Mutating a minibinder against an RHS repeat domain

A binding site made largely of beta strands poses a mixed chemical problem. Here, on an RHS repeat domain-containing protein from Enterobacteriaceae, aromatic and aliphatic side chains lie among charged ones, so a binder has to cover greasy surface without leaving polar groups unpaired. Nothing was measured: all structures and outcomes below are computed predictions.

Target: ELRAVYDRSGTQVRGFTYDAEHAGRMVAHHYAGRPESCYRYDDTGRVTEQANPEGLDYRFEYGESRVIITDSLNRREVLYTEGEGGLKRVVKKEHADGSITRSEYDEAGRLKAQTDAAGRRTEYSLHMASG

Starting 94-residue binder: GERSINLLIFITLSNGKVVQIPIHIDLEKGRLSHKFPNASIDYEIDEDEKTILVTVLLFDEDTGEYSAFRQIFSYTDDDVADSDDDITSVELSN

Predicted structure:
Amino acid sequence: ELRAVYDRSGTQVRGFTYDAEHAGRMVAHHYAGRPESCYRYDDTGRVTEQANPEGLDYRFEYGESRVIITDSLNRREVLYTEGEGGLKRVVKKEHADGSITRSEYDEAGRLKAQTDAAGRRTEYSLHMASG
Amino acid sequence: GERSINLLIFITLSNGKVVQIPIHIDLEKGRLSHKFPNASIDYEIDEDEKTILVTVLLFDEDTGEYSAFRQIFSYTDDDVADSDDDITSVELSN
Repeated sequence: ELRAVYDRSGTQVRGFTYDAEHAGRMVAHHYAGRPESCYRYDDTGRVTEQANPEGLDYRFEYGESRVIITDSLNRREVLYTEGEGGLKRVVKKEHADGSITRSEYDEAGRLKAQTDAAGRRTEYSLHMASG
Repeated sequence: GERSINLLIFITLSNGKVVQIPIHIDLEKGRLSHKFPNASIDYEIDEDEKTILVTVLLFDEDTGEYSAFRQIFSYTDDDVADSDDDITSVELSN
């Protein structure tokens, strides 16, 4: 388990805290001198809550083909998914203001196009990365 | 050139393994690029507040489940590059 990161002088710059009941499950992390961000999980090991002391908190609710994200200002966004396994992708977002954006993916799961809330579609040229 | 922001995201998987994911955000085209095959990663930018909201939906091969993570990052004008070479390190957790 990664517990700390040090700079070249040997000074700790990051710290990590893990759940005693689940090996490898990180429940908190922090940068040196900063408050901890904390994580809670459901029974299947998915993050259900993030507590971010210098930002917004988030709650995640998982369904078969969607994830609902609610922040600490009670703004709600729904991410709709399609696909299976490691190729599951978010194809539609319903934003807190009710607007909808859409995303299209090729067979390799790479982003091919996005459609904004005004219906403007942007296509992306996909190229083979050398790395 | 075009304005961009580069991030390096650290994700801790449920088995304790840390994955480093380089992310390139082309601010002019409104596109996030990354090469990690088991993740859906998106962003929303607030140029007035100079923040980037990154959302990751990560497939965990060990459990067969997806988990979501979300983080807001602050940036400065110095973080915005006219080239693709700048990297700002960032960590997201699983």

Each round mutated the best binder so far, called the template, and was compared with it.

Round 1. Incorporating S14H/S67N was predicted to reduce affinity. On strand 1, H14 only grazed the target, as serine had. On strand 6, N67 kept serine's packing on target R46 and hydrogen bond to the V47 backbone. Binder Y66 lost contact with target G85, but the cause of the drop was unclear.

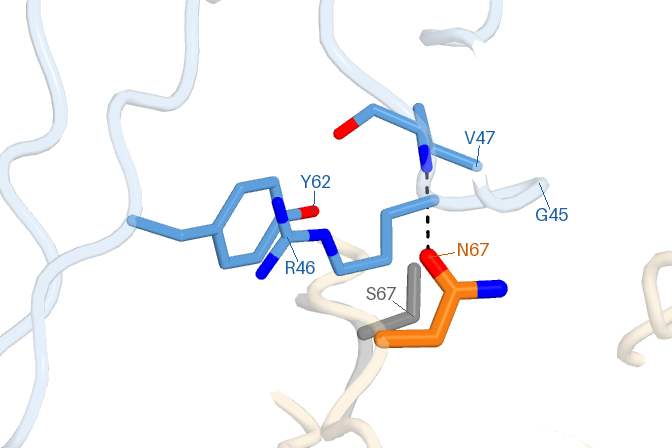
S67N near target R46 and V47, with the old side chain gray, the new one orange and the target blue. Here and below, any dashes link polar atoms that lie close in one sampled model; the text follows the consensus of the predictions, so the two can differ.

Round 2. The K35E/A39Y variant was expected to bind less tightly than the template. Loop residue 35 went from brushing target G131 to packing on R110, a plausible partner for glutamate. However, the pose shifted, and Y39 on strand 4 merely skimmed target G86, where alanine had skimmed R89.

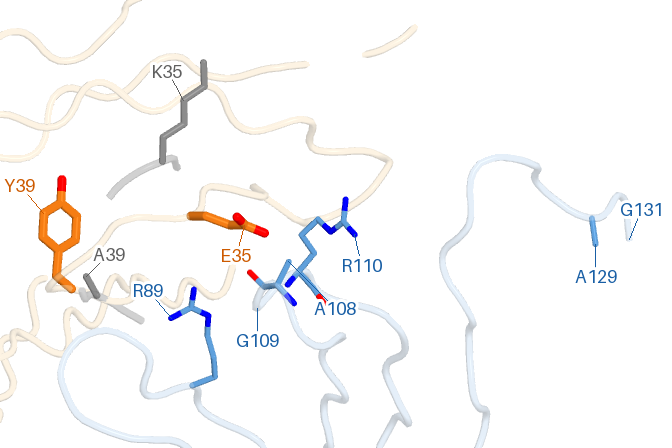
K35E/A39Y with target R89, R110 and G131.

Round 3. Following L13G/Y66F, modelled binding was enhanced, and this became the template. Y66 on strand 6 had packed on target G85 and K88 and hydrogen-bonded to their backbones. In a shifted pose, F66 lay against target Y62, R66, V67 and T81, a more hydrophobic setting that may suit a ring without a hydroxyl. Binder A39 gained a backbone hydrogen bond to target R89. G13 lost leucine's faint touch on target G24, and neither mutation was tested alone.

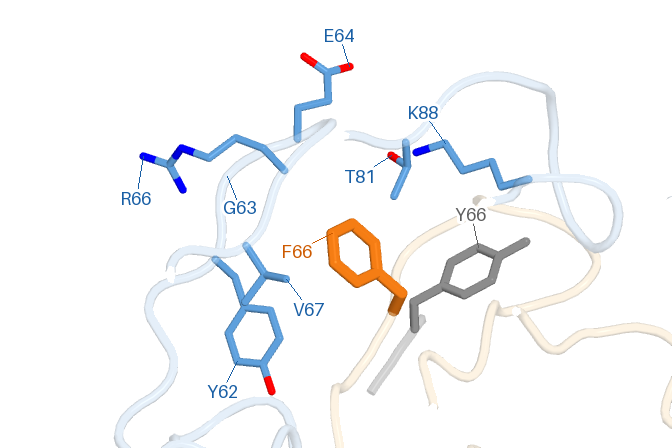
Y66F among target Y62, R66, V67, T81 and K88.

Round 4. The F10I/A39M variant performed far worse than the template in the prediction. F10 on strand 1 had covered target L2, V5, R14 and F16, whereas isoleucine held no stable contact. M39 lost the backbone bond to target R89, and the pose moved. Either loss could have mattered.

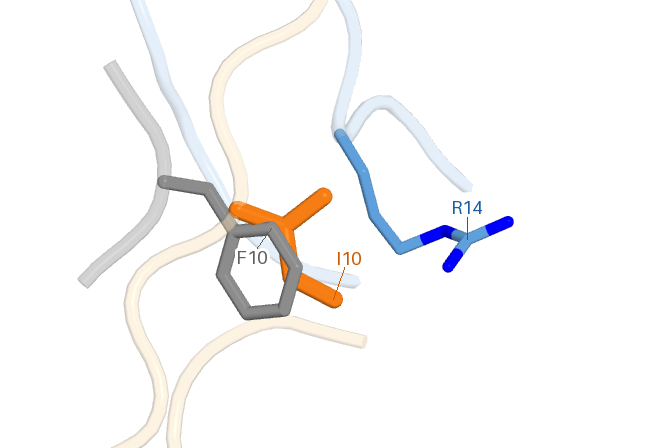
F10I near target R14, with the old binder laid onto the new pose.

Round 5. The computed outcome of I9M/S40Q was a loss. M9 gave up a marginal contact with target R14. On strand 4, Q40 kept serine's contacts with target R89 and V90 and added a hydrogen bond to Y105. That apparently did not offset losses elsewhere, including binder R31's bond to the target L111 backbone.

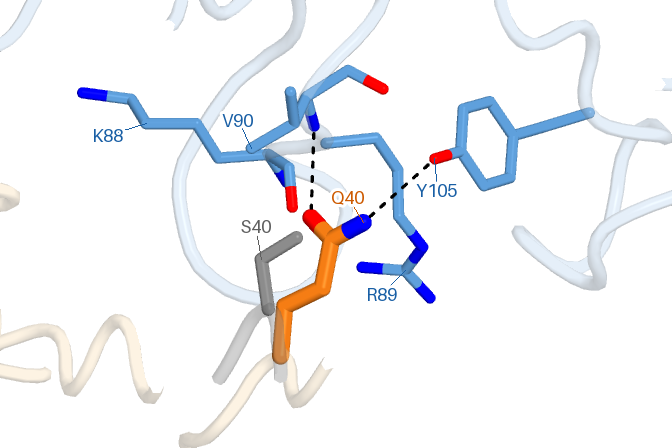
S40Q beside target R89, V90 and Y105.

Round 6. The loop mutations P37D/D62N hindered predicted binding. P37 had made a backbone hydrogen bond to target R89, but aspartate only brushed G86, and N62 lost a slight contact with target G85. Proline's rigidity may have helped position the loop.

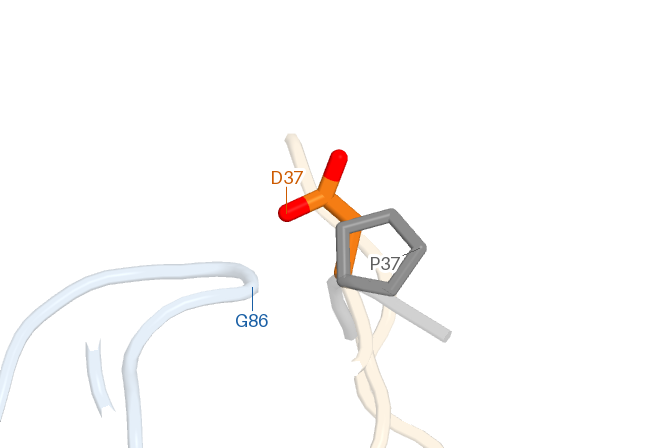
P37D near target G86.

Round 7. Incorporating L57E/L92F was predicted to cut affinity sharply, and the model found no reliable binding mode. L57 on strand 5 had rested on target V90, while loop residue L92 had no lasting contact. Placing a carboxylate against valine was the likelier culprit.

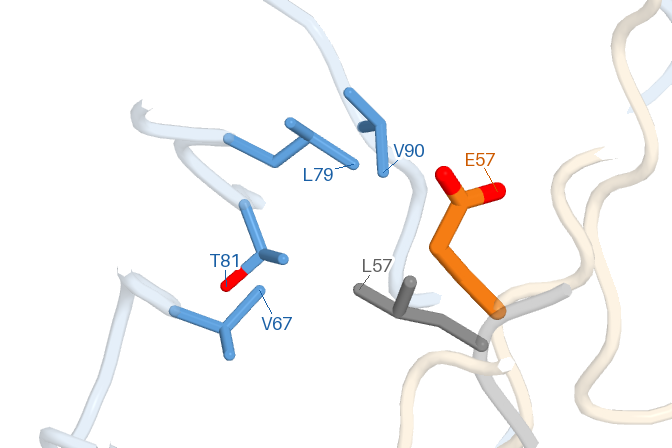
L57E near target V67, L79, T81 and V90, with the variant laid onto the earlier pose.

Round 8. The Q71H variant was expected to bind more weakly than the template. Glutamine on strand 6 had lightly touched target H29, Y31 and Y39. Histidine hydrogen-bonded to Y31, but binder R31 and A39 lost their bonds to target L111 and R89, perhaps outweighing the gain.

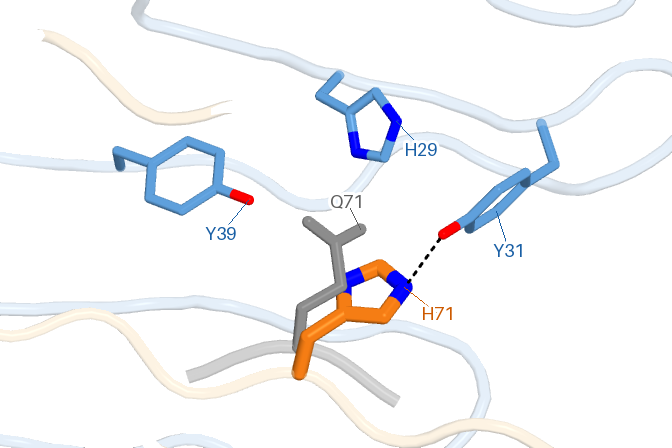
Q71H beside target H29, Y31 and Y39.

Round 9. Following E61H, modelled binding was reduced. This loop residue kept its backbone hydrogen bond to target G86, and the binder even gained contacts elsewhere, so the contacts did not explain the result.

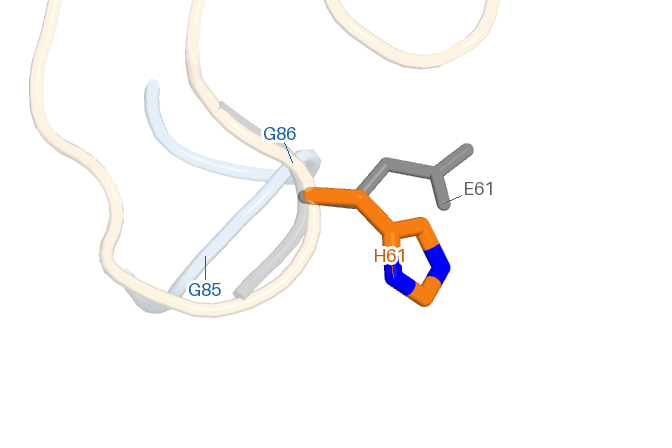
E61H beside target G85 and G86.

Round 10. The F10T/G16L variant fared far worse than the template in the model. Small, polar threonine retained none of F10's packing, and L16 on strand 2 lost glycine's light contact with target A23, G24 and R25. The pose shifted, possibly from losing the ring, crowding at position 16, or both.

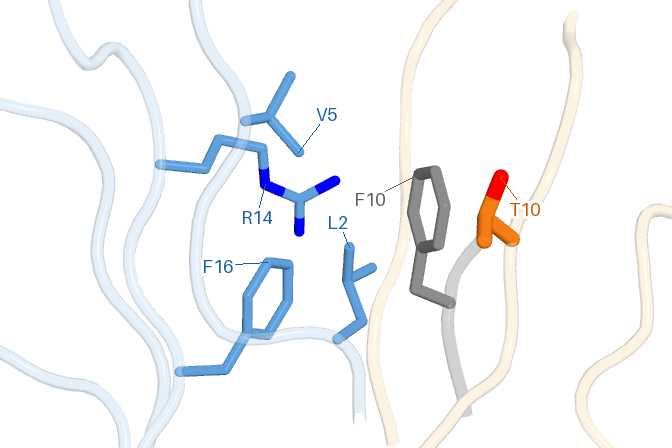
F10T with target L2, V5, R14 and F16.

Round 11. The predicted outcome of E44Q/F69N was a large loss, with no dependable pose. E44 on strand 4 had formed a salt bridge with target K93, though close to the like charge of E77. F69 on strand 6 had packed on target V47. The amides removed both a charge and a hydrophobic ring, so the blame could not be divided.

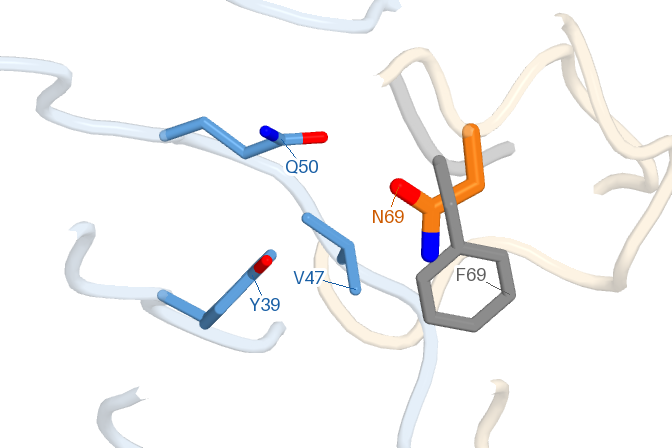
F69N near target Y39, V47 and Q50, with the variant laid onto the earlier pose.

Round 12. I11A helped predicted binding and was carried forward. Neither side chain at this strand 1 position made steady contact with the target, and binder G30 lost its backbone bond to target Y124. The benefit was presumably indirect, perhaps through how the strand settled.

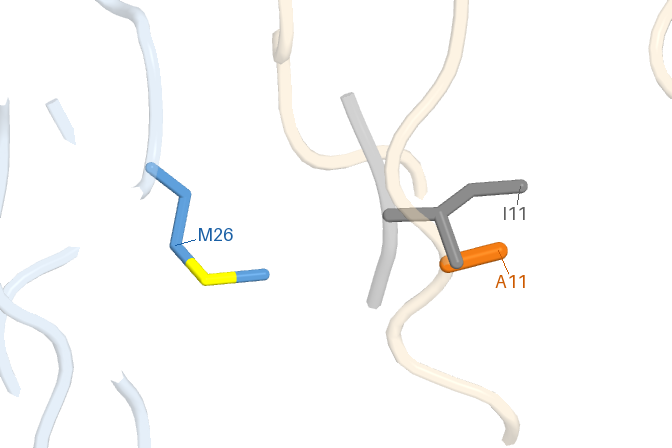
I11A near target M26.

Round 13. Incorporating G30N/Q71H left predicted affinity about the same, so the template stood. N30 on strand 3 restored the backbone bond to target Y124. In this template Q71 hydrogen-bonded to target H29 and Y31, while histidine made no stable contact. The gain and loss may have cancelled.

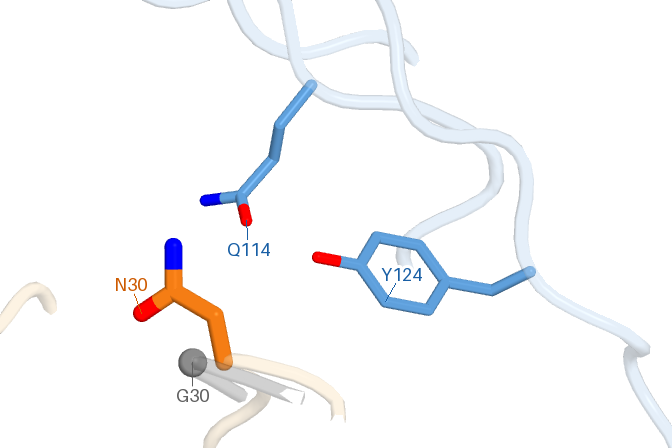
G30N near target Q114 and Y124.

Round 14. The E65D variant was expected to bind about as well as the template and was not kept. The shorter acid on strand 6 lost its packing and salt bridge with target R46, while binder N15 gained a hydrogen bond to target R25. The salt bridge appeared dispensable.

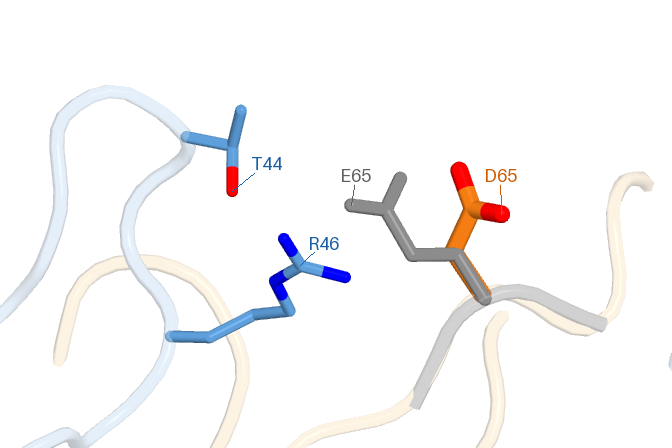
E65D near target T44 and R46.

Round 15. Following I25V/Q71H, modelled binding was enhanced, giving a new template. Position 25 on strand 2 had no steady target contact before or after. H71 gave up glutamine's bond to target H29 but both hydrogen-bonded to and packed on Y31. Binder F10 moved from target L2 and V5 to H29, and binder D42 gained packing on target L79. Given rounds 8 and 13, histidine's value seemed to depend on its background.

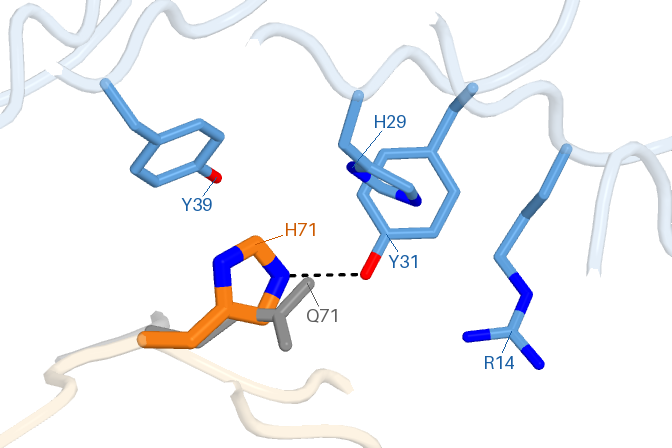
Q71H with target R14, H29, Y31 and Y39.

Round 16. The G30D/L53F variant was predicted to perform worse than the template. D30 only grazed target Y124, and F53 on strand 5 lost leucine's faint contact with target Y58. The pose shifted, costing binder A39 its bond to target R89 and moving binder F59 off target T81 and K88.

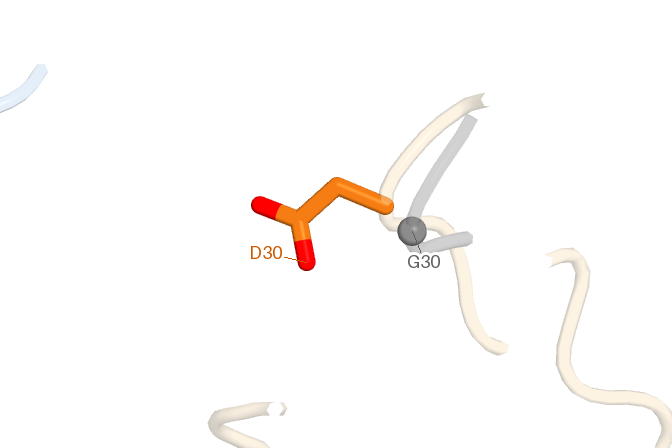
G30D, with no target residue close enough to be drawn.

Round 17. The computed outcome of F10L/D60E was a loss. Leucine still packed on target F16 but exchanged H29 for M26, and binder V18 lost contact with F16. E60 on strand 5, like aspartate, only skimmed target G85 and G86. Together with rounds 4 and 10, this suggested a preference for a ring at position 10, although no round isolated it.

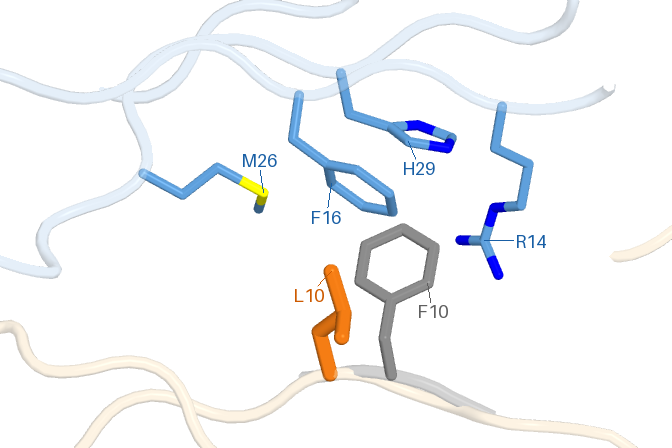
F10L among target R14, F16, M26 and H29.

Round 18. Y43L/S93M greatly hindered predicted binding, and the pose changed. Y43 on strand 4 had packed on target L111 and hydrogen-bonded to Q114. Leucine, shorter and lacking a hydroxyl, did neither. M93 lost only slight contacts with target E1 and R3, making the tyrosine the more probable cause.

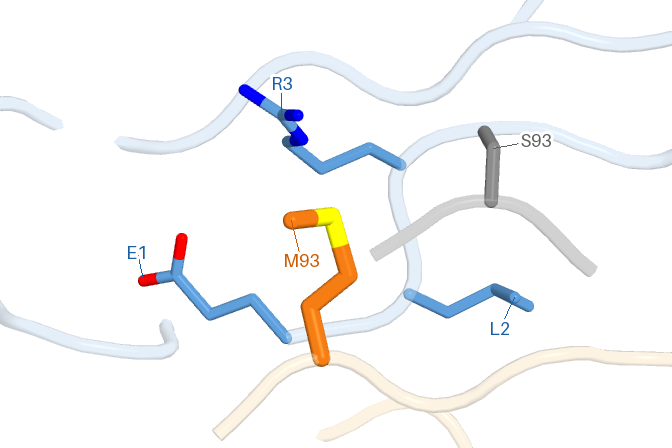
S93M near target E1, L2 and R3, with the old binder laid onto the new pose.

Round 19. Incorporating A68H/I72L on strand 6 was predicted to reduce affinity severely, leaving no credible pose. A68 had nestled against target F60 and Y62, with a backbone hydrogen bond to Y62, while I72 had only brushed target Y31. Histidine was probably too large for alanine's place.

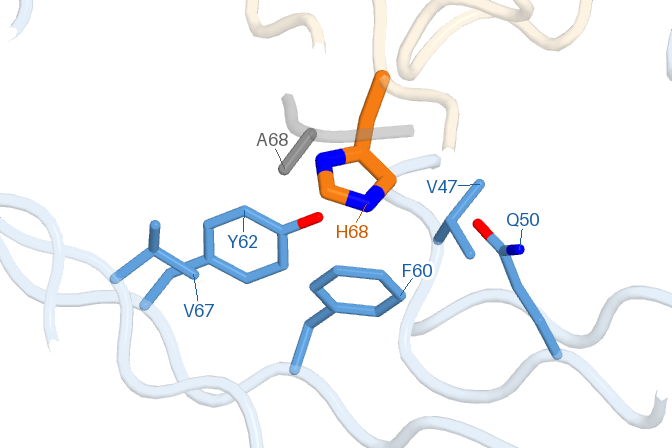
A68H near target F60, Y62 and V67, with the variant laid onto the earlier pose.

The best design came from round 15 and carried I11A/L13G/I25V/Y66F/Q71H. It was predicted to bind far better than the starting binder, with a confidently modelled interface.

Final sequence: GERSINLLIFATGSNGKVVQIPIHVDLEKGRLSHKFPNASIDYEIDEDEKTILVTVLLFDEDTGEFSAFRHIFSYTDDDVADSDDDITSVELSN

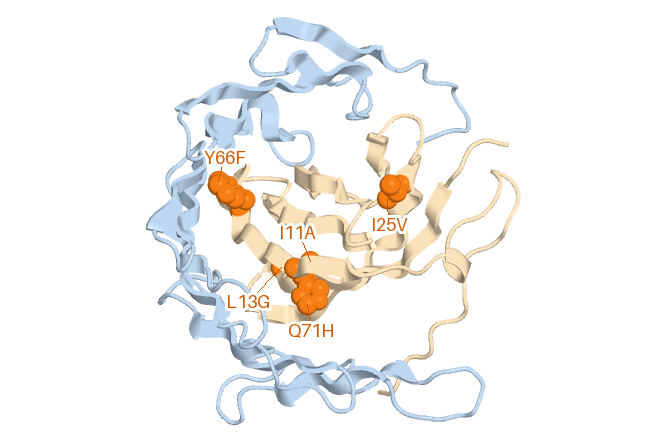
The final complex, with the target pale blue, the binder pale orange and the side chains that differ from the start as orange spheres.

Against this target, the predictions favor a closely fitted strand 6: phenylalanine at binder position 66 against target Y62 and V67, a small residue at 68 against target F60 and Y62, and a hydrophobic ring at 69 against target M26 and Y39. Binder R70, never mutated, formed a salt bridge with target E77, while H71 against target Y31 was favored only in combination with I25V.

Elsewhere, they favor an aromatic residue at binder position 10 for target F16 and H29, tyrosine at 43 for target L111 and Q114, a nonpolar residue at 57, and alanine at 11. Backbone hydrogen bonding around binder A39 and target R89 looks worth preserving. They disfavor bulk at 39 and 68 and polar replacements at hydrophobic contacts, though most of that evidence came from paired mutations. An added hydrogen bond alone was no assurance of better predicted binding.